The target is dihydroneopterin aldolase from Paraburkholderia.

Target sequence: MNVIDKSVLARPHLPASEMDLIFIEGFEGDTVIGIDPDELTSLQPVRIDLWAGVPHSHACDTDLIGDTIDYSKVHAALASLLATHKMQLLEALAETVAQMLIVDFGAHWARVSLAKPAKFANVKAVGVTIERTVRWP

Starting antibody Fv, with heavy (HC) and light (LC) chains each numbered sequentially: VH: EVKLVESGGGLVQPGGSLKLSCAASGITLSDYLMSWVRQTPEKRLEWVAYISHFTGRIYYPDTVKGRFTISRDNAKNSLYLQMSSLRSEDTAMYYCARRDFLTPPYYNMDVWGAGTTVTVSS VL: DIQMTQSPSSLSASLGGKVTITCKASQDIDNRLAWYQHKPGKGPRLLIQYASTLLPDIPSRFTGSGSGRDYSFSISNLEPEDIAIYYCLQNDFPWTFGGGTQLEIK

A model of the two together, with the target as the first chain:
Amino acid sequence: MNVIDKSVLARPHLPASEMDLIFIEGFEGDTVIGIDPDELTSLQPVRIDLWAGVPHSHACDTDLIGDTIDYSKVHAALASLLATHKMQLLEALAETVAQMLIVDFGAHWARVSLAKPAKFANVKAVGVTIERTVRWP
Amino acid sequence: EVKLVESGGGLVQPGGSLKLSCAASGITLSDYLMSWVRQTPEKRLEWVAYISHFTGRIYYPDTVKGRFTISRDNAKNSLYLQMSSLRSEDTAMYYCARRDFLTPPYYNMDVWGAGTTVTVSS
Amino acid sequence: DIQMTQSPSSLSASLGGKVTITCKASQDIDNRLAWYQHKPGKGPRLLIQYASTLLPDIPSRFTGSGSGRDYSFSISNLEPEDIAIYYCLQNDFPWTFGGGTQLEIK
Repeated sequence: MNVIDKSVLARPHLPASEMDLIFIEGFEGDTVIGIDPDELTSLQPVRIDLWAGVPHSHACDTDLIGDTIDYSKVHAALASLLATHKMQLLEALAETVAQMLIVDFGAHWARVSLAKPAKFANVKAVGVTIERTVRWP
Repeated sequence: EVKLVESGGGLVQPGGSLKLSCAASGITLSDYLMSWVRQTPEKRLEWVAYISHFTGRIYYPDTVKGRFTISRDNAKNSLYLQMSSLRSEDTAMYYCARRDFLTPPYYNMDVWGAGTTVTVSS
Repeated sequence: DIQMTQSPSSLSASLGGKVTITCKASQDIDNRLAWYQHKPGKGPRLLIQYASTLLPDIPSRFTGSGSGRDYSFSISNLEPEDIAIYYCLQNDFPWTFGGGTQLEIK
């Protein structure tokens, strides 16, 4: 049964040359996450890697902030989200980050990877990677 | 207790203007995605405006774009919908609603006001 | 945009009975679907999220199911307070509603 089979390798609804991409790699922060009783009240370190794309503006050589995604605001929103969310599942938190990129930052495509330390012997981390695509009218 | 109260509805002629207000208590509006949704006389629900949580990015459907303006006054903890160039098809009950991005599993409009009626008629 | 087709537009049933309402999405929405109840003079009330998860304080006689494009909502043991209009809402941006179903109880 392959209910959640979102391959990280599956790639692009838009060709790279038609989309400007930004990314944040290796964002680290502490948050309350997980479903086990000892996870419900204690901070755990998480790592977030994300990519966001907007259509390339080929006809305009402008230096406008409104035409691109602002890394500083994304960083601030991630920090705020980790401090205030009430989610337990990594998948829900990753979805939240992806929707933030799309709804708040106007991304047409987003990839989000989220990892936390594993509680299993011989496993360093567990995580999830999701992709979302929106076609604006 | 979280509460949203709409006001400012009424009867207006085609081409006229109205400003709707939504006063919030028990929450800080800027912490949420806020929206206006309308229910037509045919009982359809239609989104008419959103203002996003983290950046305040604003969205409208084509049916109201250029005629309606959503705004937020943080000092008064209030949401507004400025409506202009009103048409008979804008007749509806208008609701403000919050979408809580913090509540799993997915973001839903979980708090709504009771609505305010706009009637556009000659 | 994702179109939601809700059926039926109205229905009538007896107290204690069961009704079922359906919503079909124009594309796979991966259970990102909510059900709302709307009564006159009040704002819509969220009943079910993620296709099948009941909100706190919602009686278990309300149920949701489905996957992919096809979703169902049922009320069993109908009570007089269940008279309302019911809507589905898909949660992929931009968010769109089903056309609504008016429930009457005889």

Nothing here has been assayed: all structures and effects on binding are model predictions.

## Step 1: HC 55 and 106

With HC T55S and HC Y106L in place, predicted binding falls sharply. In CDR-H2, HC Thr55 hydrogen-bonds to target Asp104 and packs against it and Phe105, while HC Tyr106 in CDR-H3 makes no steady contact. Serine lacks threonine's methyl group, which may weaken that packing, but the variant has no reliable pose to check.

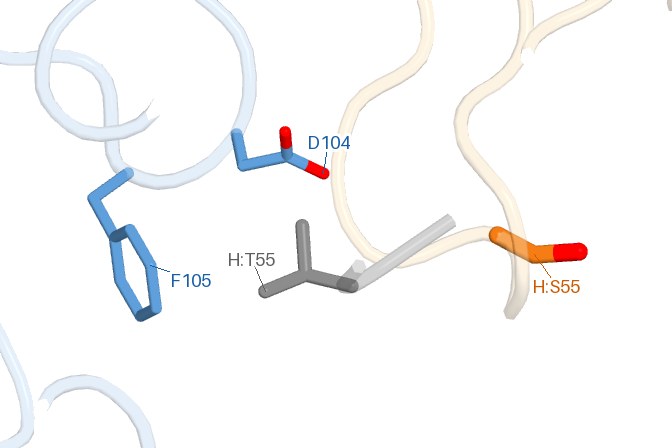
HC T55S overlaid on the earlier pose near target Asp104 and Phe105, with the old side chain gray, the new one orange and target residues blue. Only one of the repeated predictions is pictured each time, with dashes for its possible hydrogen bonds; a bond that most other predictions lack is treated as absent in the text.

## Step 2: HC 101 and LC 93

HC F101L with LC F93Y brings a predicted gain. In CDR-H3, HC Phe101 only grazes the target, whereas leucine settles against helix residues Thr96, Gln99 and Met100, perhaps because a smaller, branched side chain fits better. In CDR-L3, LC Tyr93 keeps phenylalanine's packing on target Val103 and Trp136. HC Thr55 loses a hydrogen bond to Asp104. Neither substitution can be credited alone, and both enter the working design.

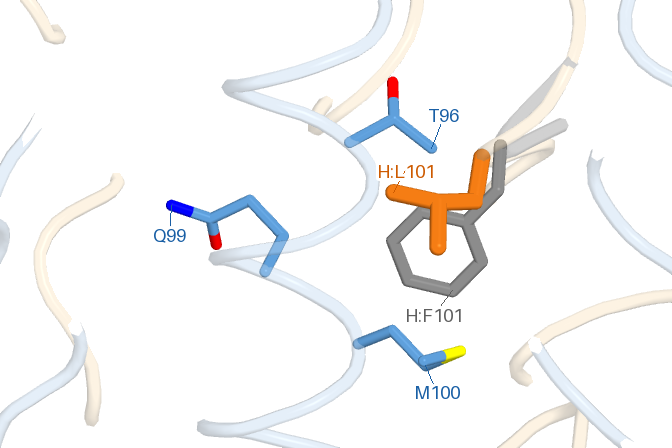
HC F101L beside target Thr96, Gln99 and Met100.

## Step 3: HC 57 and 102

Introduce HC R57P and HC L102F, and the model gives a steep decline in binding. HC Arg57 lies against target Asp104, Phe105 and Gly106. HC Leu102 packs on target Thr84 and His85 and pairs backbones with Lys86. No dependable pose emerges; proline may distort CDR-H2, or phenylalanine may crowd the target loop.

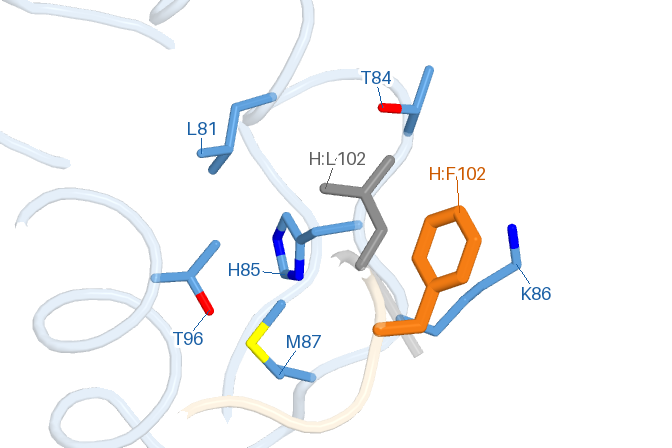
HC L102F overlaid on the earlier pose near target Thr84, His85 and Lys86.

## Step 4: HC 107

According to the prediction, HC Y107P binds about as well as the working design, which stays unchanged. HC Tyr107 packs against target Glu95 and Gln99 and hydrogen-bonds to Thr96. Proline gives up these contacts, but neighboring HC Tyr106 now meets Glu95, possibly compensating.

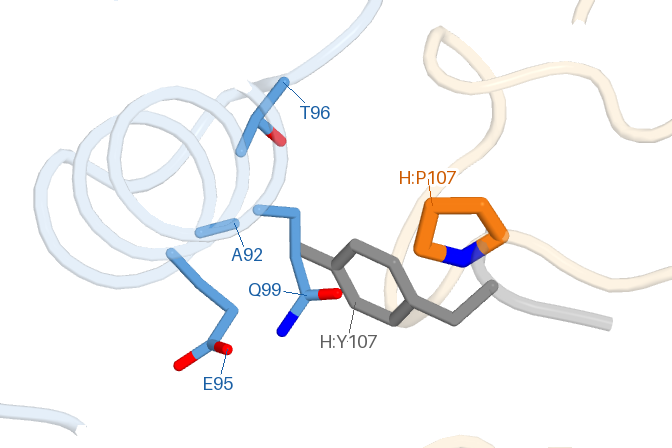
HC Y107P with target Glu95, Thr96 and Gln99.

## Step 5: HC 54 and 55

With HC F54R and HC T55K, computed binding drops heavily, and the pose becomes uncertain. HC Phe54 normally covers target Ala77, Leu81 and Met100, a hydrophobic patch beside Asp104. Positive charges might seem suited to that aspartate, but these probably sacrifice the fit of the ring and of HC Thr55.

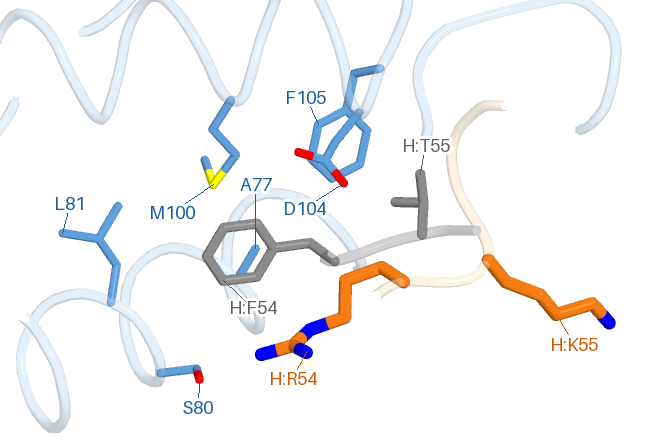
HC F54R and HC T55K overlaid on the earlier pose near target Leu81, Met100, Asp104 and Phe105.

## Step 6: HC 53

The predicted consequence of HC H53Y is a loss of binding. Histidine and tyrosine both hydrogen-bond to target Asp104 through their backbone, so the contacts do not explain the difference.

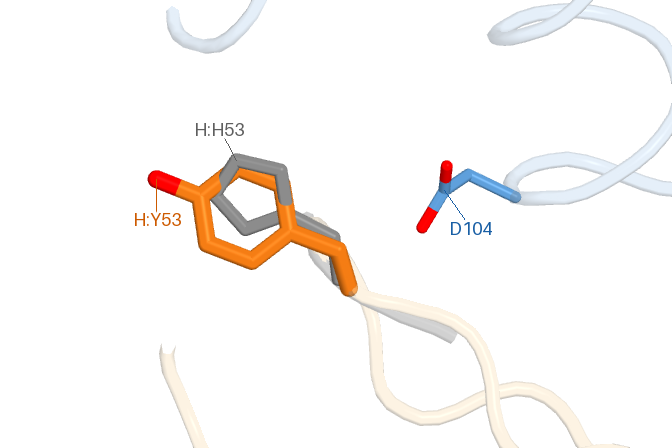
HC H53Y next to target Asp104.

## Step 7: HC 54 and 102

Introduce HC F54R and HC L102S, and expected binding declines steeply. HC Arg54 forms a salt bridge with target Asp104 and still touches Met100, but leaves Ala77 and Leu81. HC Ser102 loses leucine's hold on target residues 84–86, and HC His53 and HC Thr55 lose backbone hydrogen bonds to Asp104. The salt bridge and new packing on target Ala92 and Pro137 apparently cannot repay these losses.

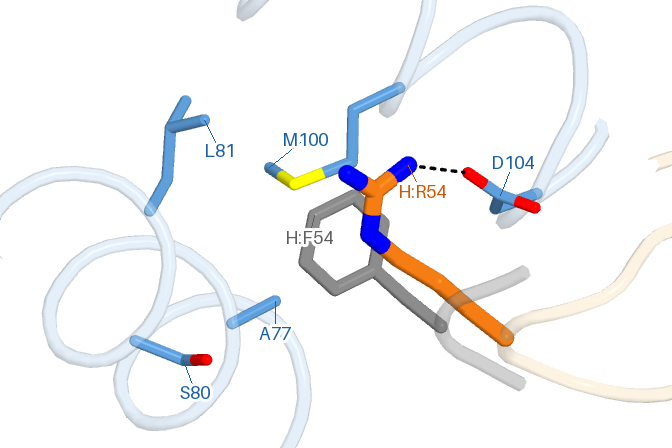
HC F54R among target Ala77, Leu81, Met100 and Asp104.

## Step 8: HC 56 and 102

The variant with HC G56D and HC L102F is predicted to bind far worse than the working design, and cannot be placed reliably. HC Gly56 has no steady contact, but aspartate could strain the CDR-H2 turn or repel target Asp104. Phenylalanine at HC 102, shared with step 3, is also suspect, though neither step isolates it.

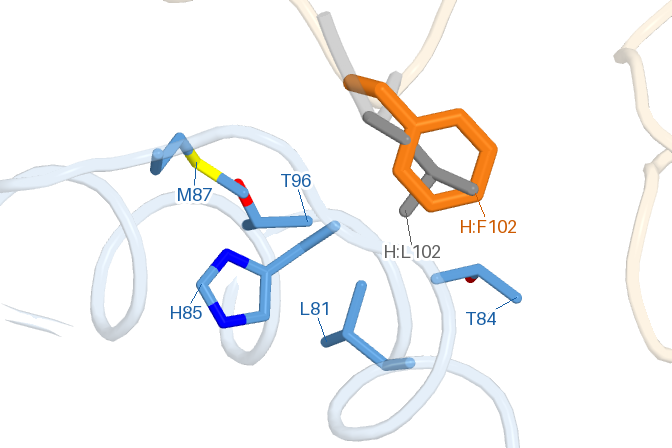
HC L102F near target Thr84, His85 and Met87.

## Step 9: HC 54

With HC F54K alone, modelled binding falls sharply, leaving no trustworthy pose. Changing this position is therefore enough to disrupt the predicted complex. A flexible, charged lysine is probably a poor replacement for a ring against target Ala77, Leu81 and Met100.

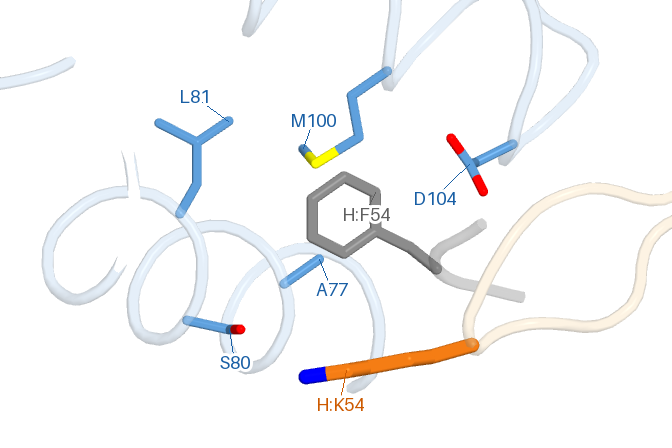
HC F54K overlaid on the earlier pose near target Ala77, Leu81 and Met100.

## Step 10: HC 54 and 59

HC F54E with HC Y59T produces a large predicted loss and an unresolved pose. HC Tyr59 hydrogen-bonds to the backbone of target Ile102 and Val103 and packs on Val103 and Trp136, a reach threonine probably lacks. Glutamate puts negative charge by the hydrophobic patch and Asp104. Neither sign of charge appears to suit HC 54.

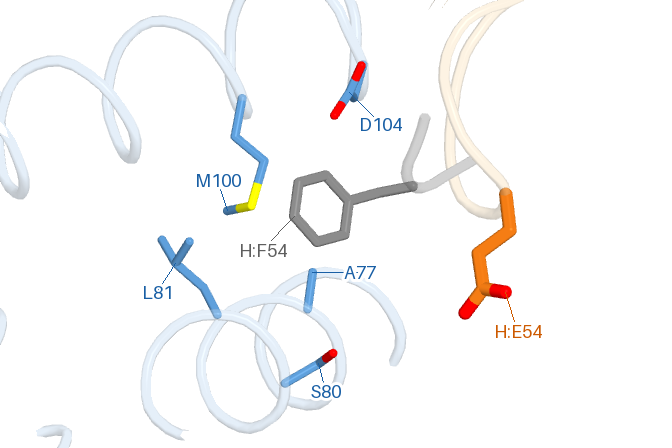
HC F54E with target Ala77, Leu81, Met100 and Asp104.

## Step 11: LC 31 and 32

Introduce LC N31K and LC R32Y in CDR-L1, and predicted binding declines. LC 31 makes no steady contact either way. LC Tyr32 removes a like-charge pairing with target Arg132, still packs against it and hydrogen-bonds to Glu95. That looks favorable, and only the loss of HC Tyr59's bond to target Ile102 offers a partial explanation.

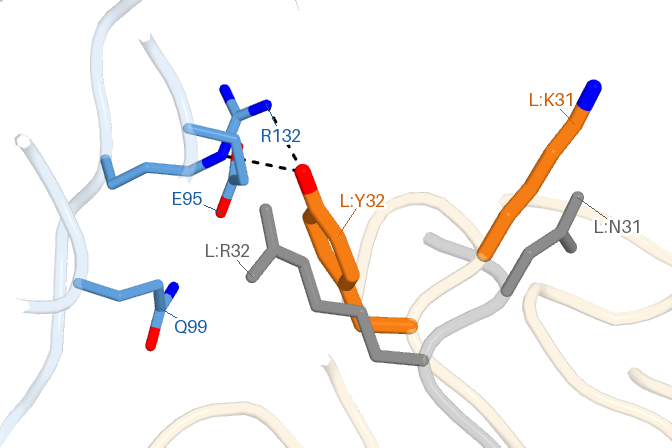
LC R32Y and LC N31K with target Glu95, Gln99 and Arg132.

## Step 12: HC 53

The model has HC H53P binding far worse than the working design, with no convincing pose. Proline lacks an amide hydrogen and restricts the backbone, so it likely upsets the hydrogen bond HC His53 makes to target Asp104.

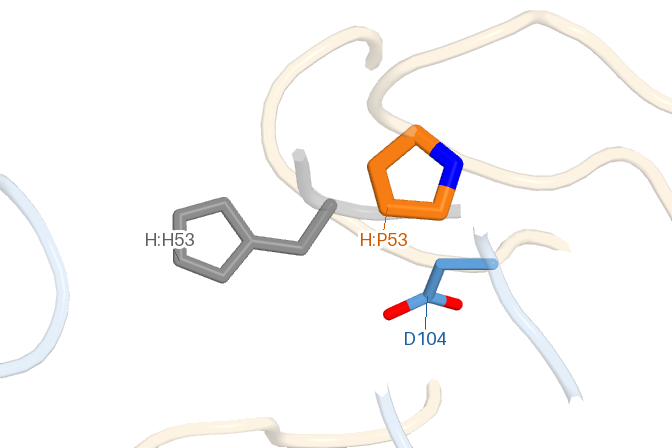
HC H53P beside target Asp104.

## Step 13: HC 106

With HC Y106L in place, predicted binding rises, and the substitution joins the working design. Tyrosine only brushes target Met87, while leucine packs against it, a plausible hydrophobic match. HC Leu101 gains a backbone hydrogen bond to target Thr96. HC Tyr59 lets go of Ile102 and Val103 and reaches Pro137, while HC Arg57 bonds to Val103's backbone. This points to HC T55S as the problem in step 1, although the background differs.

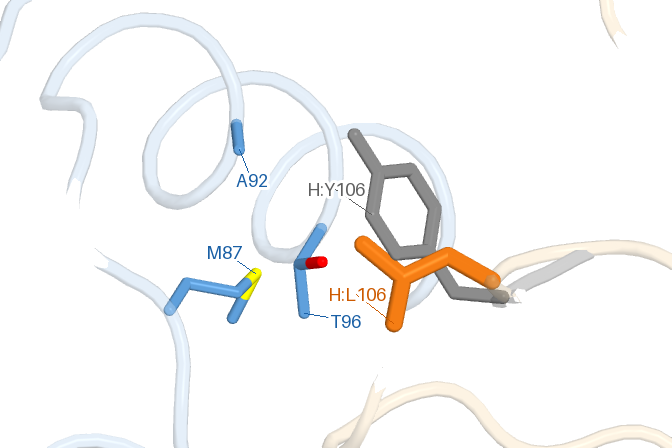
HC Y106L with target Met87, Ala92 and Thr96.

## Step 14: HC 53 and LC 93

HC H53P with LC Y93F gives a large computed loss. The pose shifts: HC Pro53 scarcely meets target Asp104, HC Phe54 leaves Leu81, and LC Phe93 trades Val103 for Pro137 while keeping Trp136. Given step 12, the proline is the likelier cause.

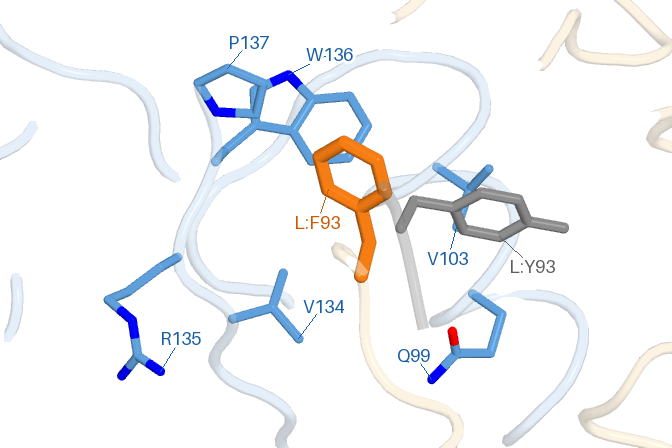
LC Y93F near target Val103, Trp136 and Pro137.

## The final design and what the target favors

The best design, from step 13, carries HC F101L, HC Y106L and LC F93Y. It is predicted to bind far better than the start, with moderate confidence in its interface.

Final sequence: VH: EVKLVESGGGLVQPGGSLKLSCAASGITLSDYLMSWVRQTPEKRLEWVAYISHFTGRIYYPDTVKGRFTISRDNAKNSLYLQMSSLRSEDTAMYYCARRDLLTPPLYNMDVWGAGTTVTVSS VL: DIQMTQSPSSLSASLGGKVTITCKASQDIDNRLAWYQHKPGKGPRLLIQYASTLLPDIPSRFTGSGSGRDYSFSISNLEPEDIAIYYCLQNDYPWTFGGGTQLEIK

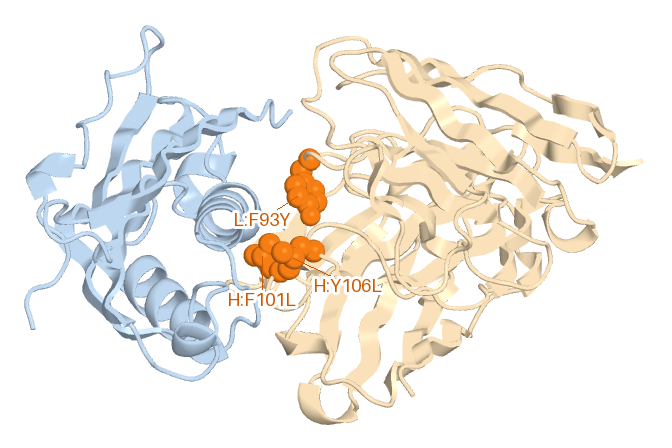
The final complex, with the target pale blue, the binder pale orange and the substituted side chains as orange spheres.

The predictions favor an intact CDR-H2 around target Asp104, with hydrogen bonds from HC Ser52, HC His53, HC Phe54 and HC Thr55, and the phenylalanine ring covering target Ala77, Leu81 and Met100. In CDR-H3 they favor leucines: HC 101 against the target helix at Thr96 to Met100, HC 102 against Thr84 and His85, and HC 106 against Met87. Aromatic side chains at HC 50, HC 59 and LC 93 pack around target Trp136, while HC 107 tolerates proline.

They disfavor charge at HC 54 and proline or tyrosine at HC 53. Replacing HC Thr55, HC Leu102 or LC Arg32 also looks risky, though each changed only alongside another substitution. A new salt bridge or hydrogen bond is no guarantee of better predicted binding.